# Side-chain replacements in a minibinder against a MaoC-like protein

The binder covered a surface near the N-terminus of a MaoC-like domain-containing protein from Nocardiaceae. The site comprised the target's first strand, a second strand bearing charged residues, and adjoining loops and helices.

Target sequence: MIGRLVVGSKCDVVYADDLGVGEKFELGSYTVTEEEVLEFAGQWDPQSFHIDRESADEGYFGGLIASGVHTIAVCQRLSATTLYARWSVIAGSRMRDVNFLRPVRPGDVLTGNLVIDDVNRDGRGRALVTVATEILNASGKQVLTSVTEMYVRCRPETD

Starting minibinder, 94 residues: GKEYVITLLSRSVWRDGNLVTAKFYFETDENVWEILLELWLDEDDDDDDEDEEYRTDSKIDGNDIFVYLLDSNGKVLMTGYFNVDTREQYSEVN

A model of the two together, with the target as the first chain:
Amino acid sequence: MIGRLVVGSKCDVVYADDLGVGEKFELGSYTVTEEEVLEFAGQWDPQSFHIDRESADEGYFGGLIASGVHTIAVCQRLSATTLYARWSVIAGSRMRDVNFLRPVRPGDVLTGNLVIDDVNRDGRGRALVTVATEILNASGKQVLTSVTEMYVRCRPETD
Amino acid sequence: GKEYVITLLSRSVWRDGNLVTAKFYFETDENVWEILLELWLDEDDDDDDEDEEYRTDSKIDGNDIFVYLLDSNGKVLMTGYFNVDTREQYSEVN
Repeated sequence: MIGRLVVGSKCDVVYADDLGVGEKFELGSYTVTEEEVLEFAGQWDPQSFHIDRESADEGYFGGLIASGVHTIAVCQRLSATTLYARWSVIAGSRMRDVNFLRPVRPGDVLTGNLVIDDVNRDGRGRALVTVATEILNASGKQVLTSVTEMYVRCRPETD
Repeated sequence: GKEYVITLLSRSVWRDGNLVTAKFYFETDENVWEILLELWLDEDDDDDDEDEEYRTDSKIDGNDIFVYLLDSNGKVLMTGYFNVDTREQYSEVN
């Protein structure tokens, strides 16, 4: 095996030109508390198994679980804080193929990975970037997968 | 020299044919450093390993940055070093 180290100074902003198809990013971790499960679902998804511990304990899941929408928000938070805040993002255009694979429970520690599936330049100084994201529980099992499409600016000048 | 506060911004890894690349961004108060570890795998070992999940790791100690490319088992395949003040750098393939 042959190796090379390359070091360069860059500006803070990541452009579509800096993203490679197949590039996999580690998103870090987030702990879901019972308090936030109740607060989120109380506002946005007030189903009994998300907001009422007694009903949830007697129900299909055998205990309180976070709203699936809450798990989507965690995915977005991890992606944004790790990556999108430094990317020259114009706007998200689509969230698709969202799968809720396992329940998320109070106290769960969630981690994530994001893979660049496609970078498609449109000739207007931007690219449609497609990312596939997975959120994992502490056992390494997927709780959510999704695909997001967003426009990211290309680098404004060359040579 | 100056003592920097260094923050890891992101790390990522991908494979293109026999080339595995790990990419790291670190921020100081003056700029952002991009560090790449590029590792060319041996041809006779690689045909069955296209599904191998490579990993990354890093360590910050004062002005020193250490970066690592690992295989799916956590074995270090390549190490890189960079000092943000002196610009000294080196790497090693294991």

In the starting model, binder strand 3 paired with the target backbone from Ile2 to Lys10, and binder strand 1 lay along target Glu23 to Glu26. All structures and binding effects here were computed, and only experiments could confirm them. Each step was compared with the parent sequence, meaning the best design up to that point.

## 1. Phe82Val

Binder Phe82, on strand 6, rested against target Val7. Variant Phe82Val showed essentially no change in predicted affinity and was not kept. Valine still reached Val7, suggesting that this contact did not require a ring. Elsewhere, binder Trp33 and Ile35 lost some packing, while binder Thr56 gained a hydrogen bond to target Glu26.

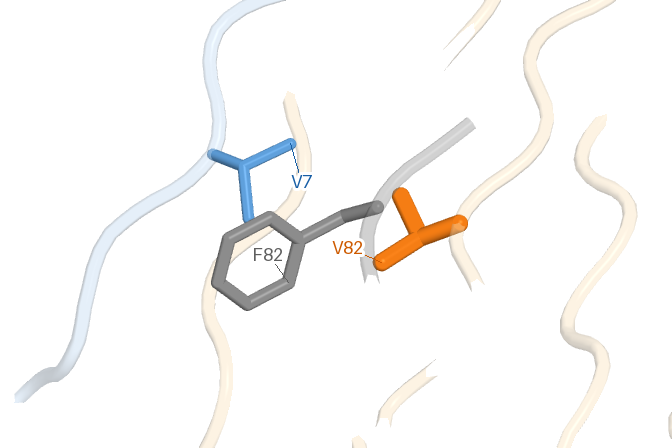
Phe82Val beside target Val7, with the old side chain gray, the new one orange and the target blue. In every panel, a dashed line is a polar contact in that particular model; only those that persist from model to model count as bonds in the text.

## 2. Asp42Gln

Binder Asp42, in a loop, lay against target Met1 and hydrogen-bonded to its backbone. The Asp42Gln replacement was predicted to spare affinity, and the parent sequence stood. Glutamine only grazed Met1, while the bond from binder Thr56 to target Glu26 appeared again. The loop contact may have mattered little, or its loss may have been offset.

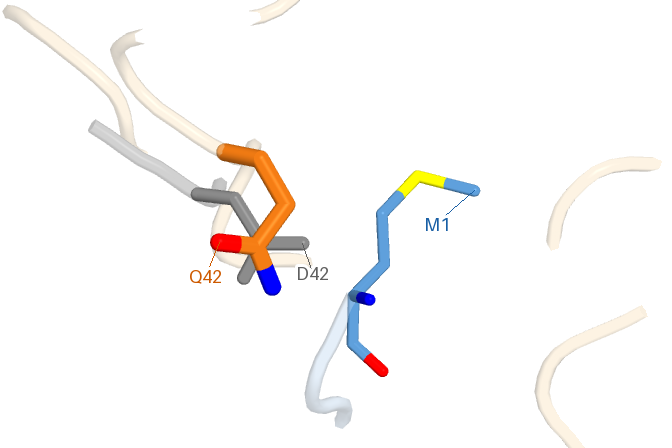
Asp42Gln beside target Met1.

## 3. Leu37Gln

Binder Leu37, on strand 3, made only glancing contact with target Arg4 and Leu5. The sequence containing Leu37Gln was predicted to bind far more loosely and was discarded. It could not be placed reliably on the target. Leucine's sparse contacts did not explain this, but its nonpolar side chain may have supported the fold that held strand 3 in position.

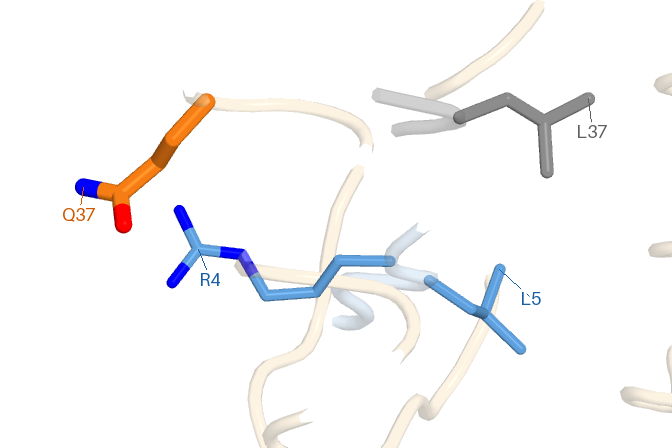
Leu37Gln superimposed on the parent pose, near target Arg4 and Leu5.

## 4. Leu36Glu and Glu92Lys

Binder Leu36, on strand 3, paired with the backbone of target Val6 and packed against that residue. Binder Glu92, on strand 7, had no persistent target contact. With Leu36Glu and Glu92Lys, the binder likely ranked below the parent sequence, which was retained. No dependable pose emerged. A carboxylate would poorly suit nonpolar Val6, although the two effects were not separated.

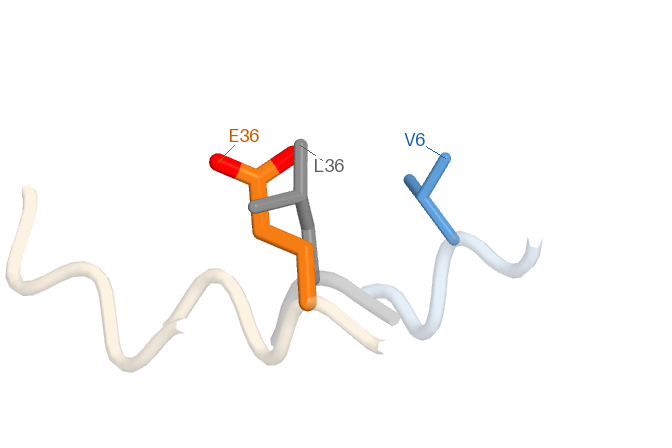
Leu36Glu beside target Val6.

## 5. Lys23Arg and Leu36Glu

Binder Lys23, on strand 2, formed a salt bridge with target Glu23, while binder Leu36 covered target Val6. The variant combining Lys23Arg and Leu36Glu showed a loss in computed affinity and was dropped. Its placement was again uncertain. Because arginine preserved the positive charge, suspicion fell on Leu36Glu, shared with the previous step but not tested alone.

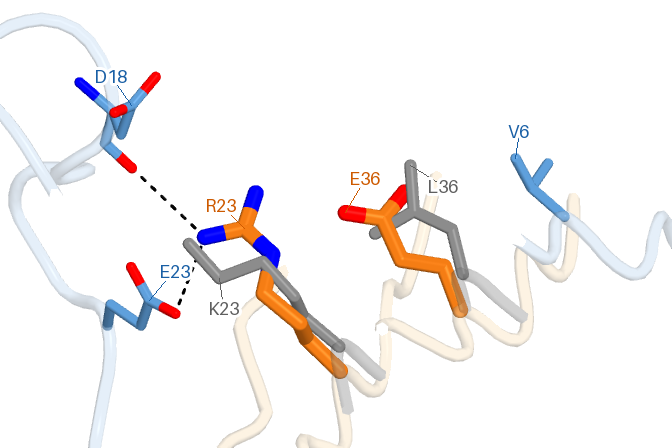
Leu36Glu and Lys23Arg with target Val6, Asp18 and Glu23.

## 6. Lys23Asn, Ile35Trp, Leu37Ala and Val93Glu

Binder Lys23 bridged to target Glu23, and binder Ile35 and Val93, on strands 3 and 7, touched target Val7 and Met1 respectively. Binder Leu37 scarcely reached the target. Together, the four replacements were predicted to compromise affinity severely, and none was kept. The complex had no well-defined arrangement. Removing a charge pair, disturbing nonpolar packing and shortening Leu37 could each have contributed.

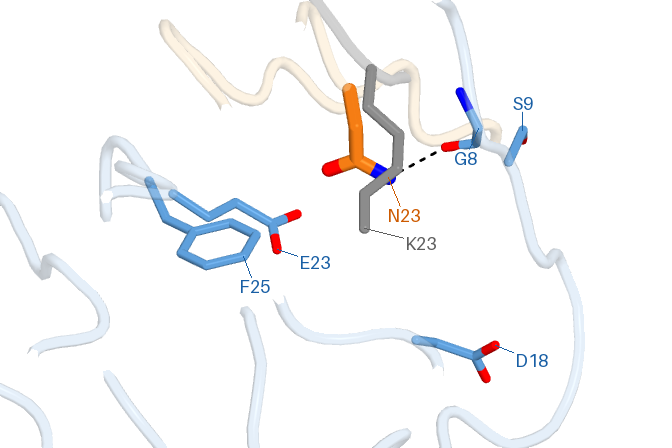
Lys23Asn with target Gly8, Ser9, Asp18, Glu23 and Phe25.

## 7. Trp14Arg and Met78Tyr

Binder Trp14, on strand 1, leaned on target Glu23, and binder Met78, on strand 6, lay over target Gly3 and Arg4. The sequence containing Trp14Arg and Met78Tyr was predicted to bind more tightly and became the parent sequence.

Arginine contacted target Gly20 and Glu23 and hydrogen-bonded to the Val21 backbone. Tyrosine preserved methionine's packing and added hydrogen bonds to the backbone of target Arg4 and Leu5. Binder Thr56 also bonded to target Glu26. Either new side chain plausibly helped by offering a polar partner to exposed backbone.

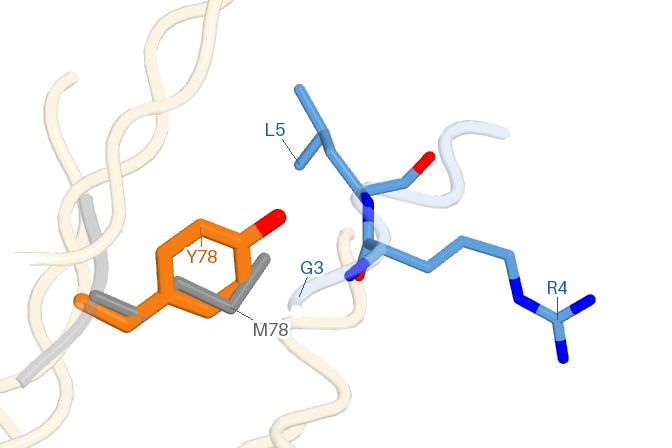
Met78Tyr with target Gly3, Arg4 and Leu5.

## 8. Val13Thr

Binder Val13, on strand 1, was paired backbone to backbone with target Lys24. With Val13Thr, the binder likely ranked above the parent sequence, and the replacement was carried forward. The pairing was unchanged, so the contacts offered no explanation. Threonine retains the branched shape that favors strands, and its hydroxyl may have better suited the polar surroundings.

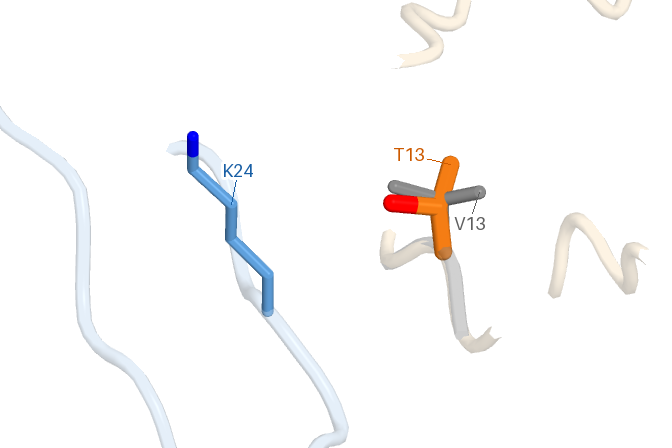
Val13Thr beside target Lys24.

## 9. Thr56Arg

Binder Thr56, on strand 4, held target Glu26 through backbone and side-chain hydrogen bonds. Variant Thr56Arg showed a large loss in predicted affinity and was rejected. Arginine packed against Glu26 and formed a salt bridge, but the earlier hydrogen bonds disappeared. A flexible charge pair was apparently a poor substitute for the close fit of a short polar residue.

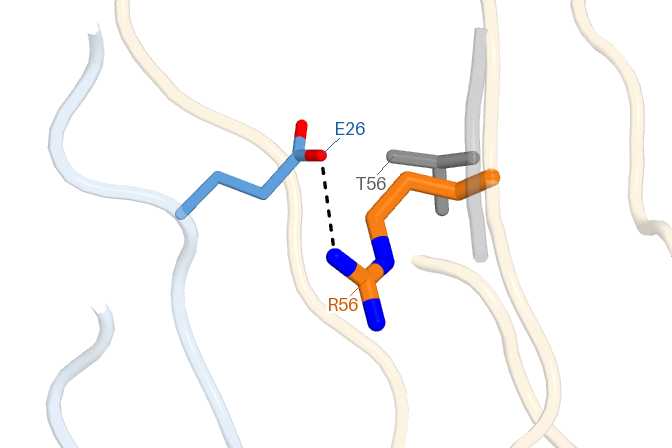
Thr56Arg beside target Glu26.

## 10. Arg14Trp and Phe82Met

Binder Arg14 engaged target Gly20, Val21 and Glu23, and binder Phe82 touched target Val7. The Arg14Trp and Phe82Met replacements compromised modelled affinity and were set aside. Methionine maintained the Val7 contact, but tryptophan reached only Glu23, and binder Arg11 lost its packing against target Glu26. Since position 82 had tolerated valine, removal of Arg14 seemed the likelier cause.

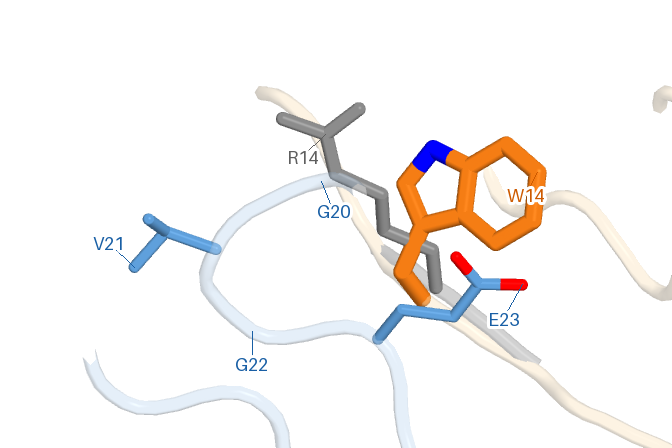
Arg14Trp with target Gly20, Val21, Gly22 and Glu23.

## 11. Tyr25Thr

Binder Tyr25, on strand 2, brushed target Val14. The sequence containing Tyr25Thr was computed to bind more tightly and was adopted. Threonine made only marginal contact, with target Arg86, so direct interactions did not account for the gain. The smaller, strand-favoring residue may have let its neighbors settle against the target.

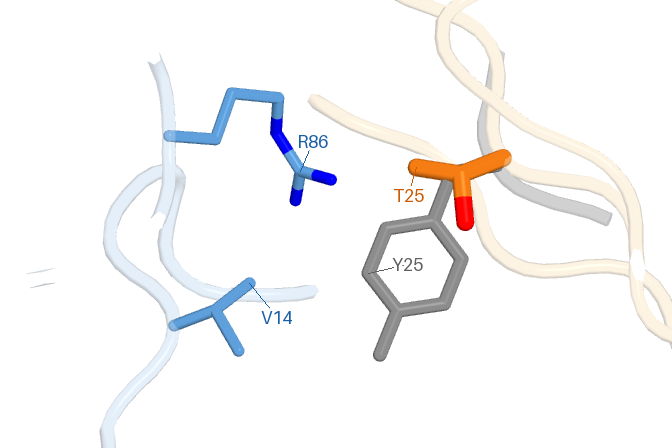
Tyr25Thr with target Val14 and Arg86.

## 12. Glu27Arg and Phe82Glu

Binder Glu27, on strand 2, sat near the similarly charged target Asp12, and binder Phe82 covered target Val7. With Glu27Arg and Phe82Glu, the binder likely ranked far below the parent sequence, and neither replacement was kept. No reliable binding geometry was found. Any relief of repulsion may have been outweighed by placing a charge against Val7, although the arginine could also have been harmful.

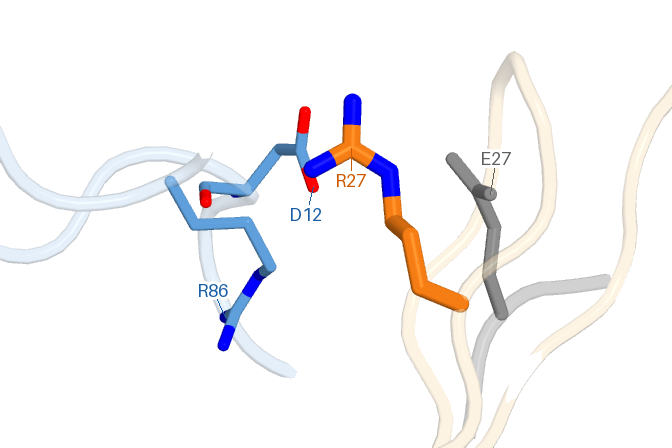
Glu27Arg superimposed on the parent pose, near target Asp12 and Arg86.

## 13. Ser10Gly

Binder Ser10, on strand 1, lightly touched target Phe25, Thr82, Leu83 and Arg86. Variant Ser10Gly showed a large loss in computed affinity, leaving the parent sequence in place. Glycine made no lasting target contact. The lost contacts seemed too slight to explain the result, and glycine's flexibility may instead have destabilized the strand.

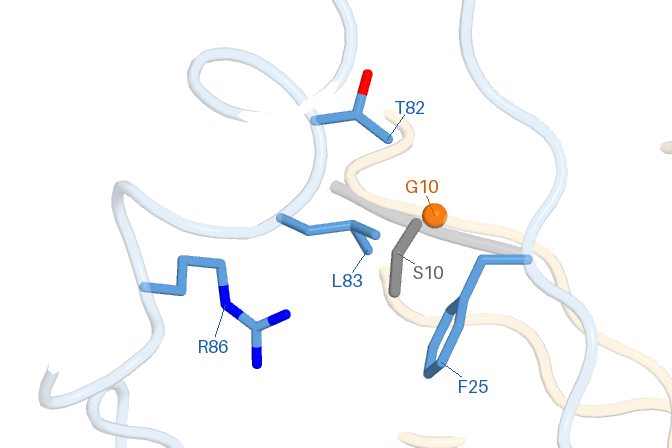
Ser10Gly with target Phe25, Thr82, Leu83 and Arg86.

## 14. Lys23Arg, Val32Ile, Ser58Tyr and Lys59Val

Binder Lys23 bridged to target Glu23. Binder Val32, on strand 3, paired with the backbone of target Lys10 and packed against Lys10 and Asp12, while binder Ser58 and Lys59, on strand 4, had no stable target contacts. The four replacements boosted predicted affinity and were all carried forward.

Binder Arg23 and Ile32 reproduced the earlier interactions, and Tyr58 and Val59 still did not engage the target. Fuller packing by isoleucine or a steadier strand 4 might have helped, but no single replacement could be credited.

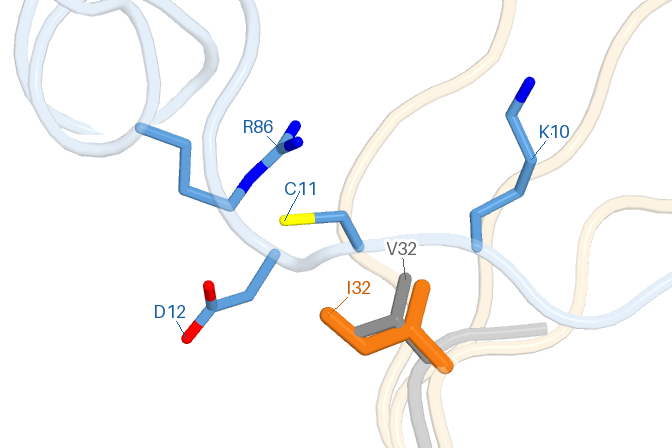
Val32Ile with target Lys10, Cys11, Asp12 and Arg86.

## 15. Thr13Val and Ile32Val

Binder Thr13 and Ile32 paired with the backbone at target Lys24 and Lys10 respectively. The sequence containing the reversions Thr13Val and Ile32Val was predicted to bind far more loosely and was discarded. Both valines kept their predecessors' contacts, and binder Arg23 even gained a hydrogen bond to the backbone of target Asp18. Contacts thus left the loss unexplained. It agreed with the benefit of threonine in step 8, while the share due to position 32 remained unresolved.

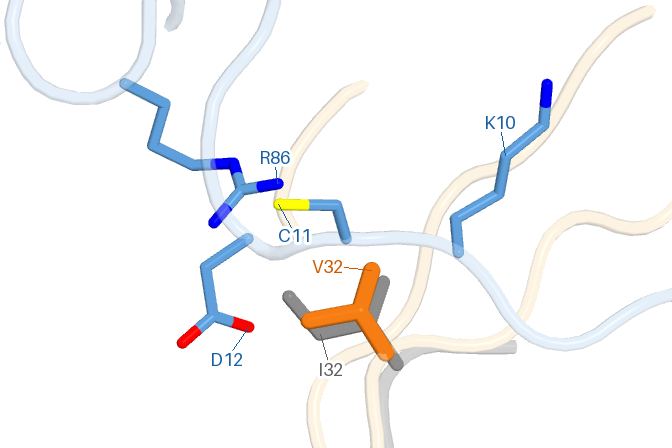
Ile32Val with target Lys10, Cys11, Asp12 and Arg86.

## 16. Ser12Gln, Trp33Phe, Leu36Glu and Thr56Ala

Binder Ser12, on strand 1, hydrogen-bonded to target Glu23 and nestled against Glu23 and Phe25. On strand 3, binder Trp33 spanned target Val7 to Ser9 and binder Leu36 covered target Val6, while binder Thr56, on strand 4, held target Glu26. With all four replacements, the binder likely ranked far below the parent sequence, which was retained.

Binder Gln12 touched only Phe25, Phe33 hardly reached the target, Glu36 kept only its backbone bond, and Ala56 released Glu26. Binder Leu9, Thr13 and Arg14 also lost their respective interactions with target Arg86, Lys24 and Gly20. Both paired strands appeared to have loosened, with no single cause identifiable.

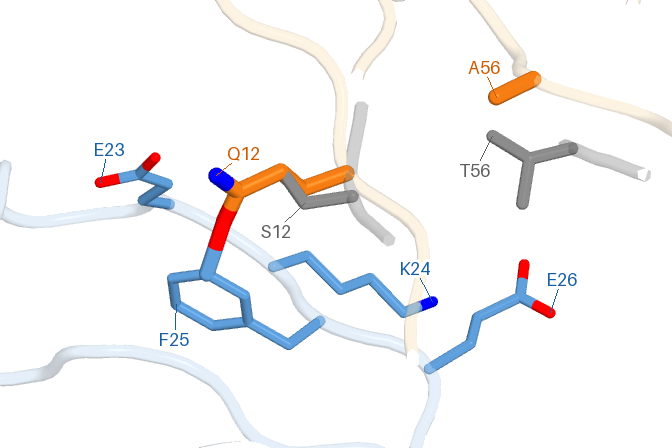
Ser12Gln and Thr56Ala with target Glu23, Lys24, Phe25 and Glu26.

## The resulting design and the target's preferences

The best design came from step 14 and was predicted to bind far better than the start, with a confidently modelled interface. It carried Val13Thr, Trp14Arg, Lys23Arg, Tyr25Thr, Val32Ile, Ser58Tyr, Lys59Val and Met78Tyr.

Final sequence: GKEYVITLLSRSTRRDGNLVTARFTFETDENIWEILLELWLDEDDDDDDEDEEYRTDYVIDGNDIFVYLLDSNGKVLYTGYFNVDTREQYSEVN

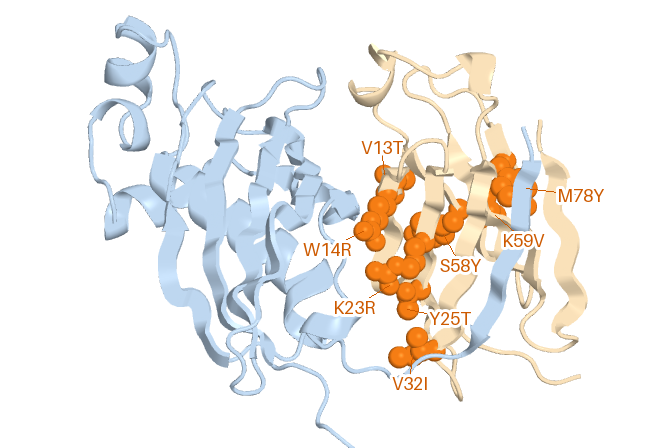
The final complex, with the target pale blue, the binder pale orange and side chains differing from the start as orange spheres.

The predictions favored a binder that paired its backbone with both target strands. Along target Ile2 to Lys10, binder positions 32, 34, 36, 38 and 40 supplied the pairing. Nonpolar side chains at binder positions 32, 33, 35, 36 and 82 covered this stretch, binder Glu38 countered target Arg4, and binder Tyr78 combined packing with hydrogen bonds to the backbone.

Along target Gly20 to Glu26, the models preferred polar binder residues. These were short hydroxyl side chains at positions 12, 13 and 56, arginine at 14, and positive charges at 11 and 23 facing target Glu26 and Glu23. Among the adopted replacements, only the threonines at binder positions 13 and 25 were shown individually to improve predicted binding.

The predictions argued against glycine at binder position 10, arginine at 56 and loss of Leu37, and, from combined replacements only, against glutamate at 36 or 82. Several large effects arose at residues that scarcely touched the target, suggesting that support for the pairing strands mattered alongside direct contact.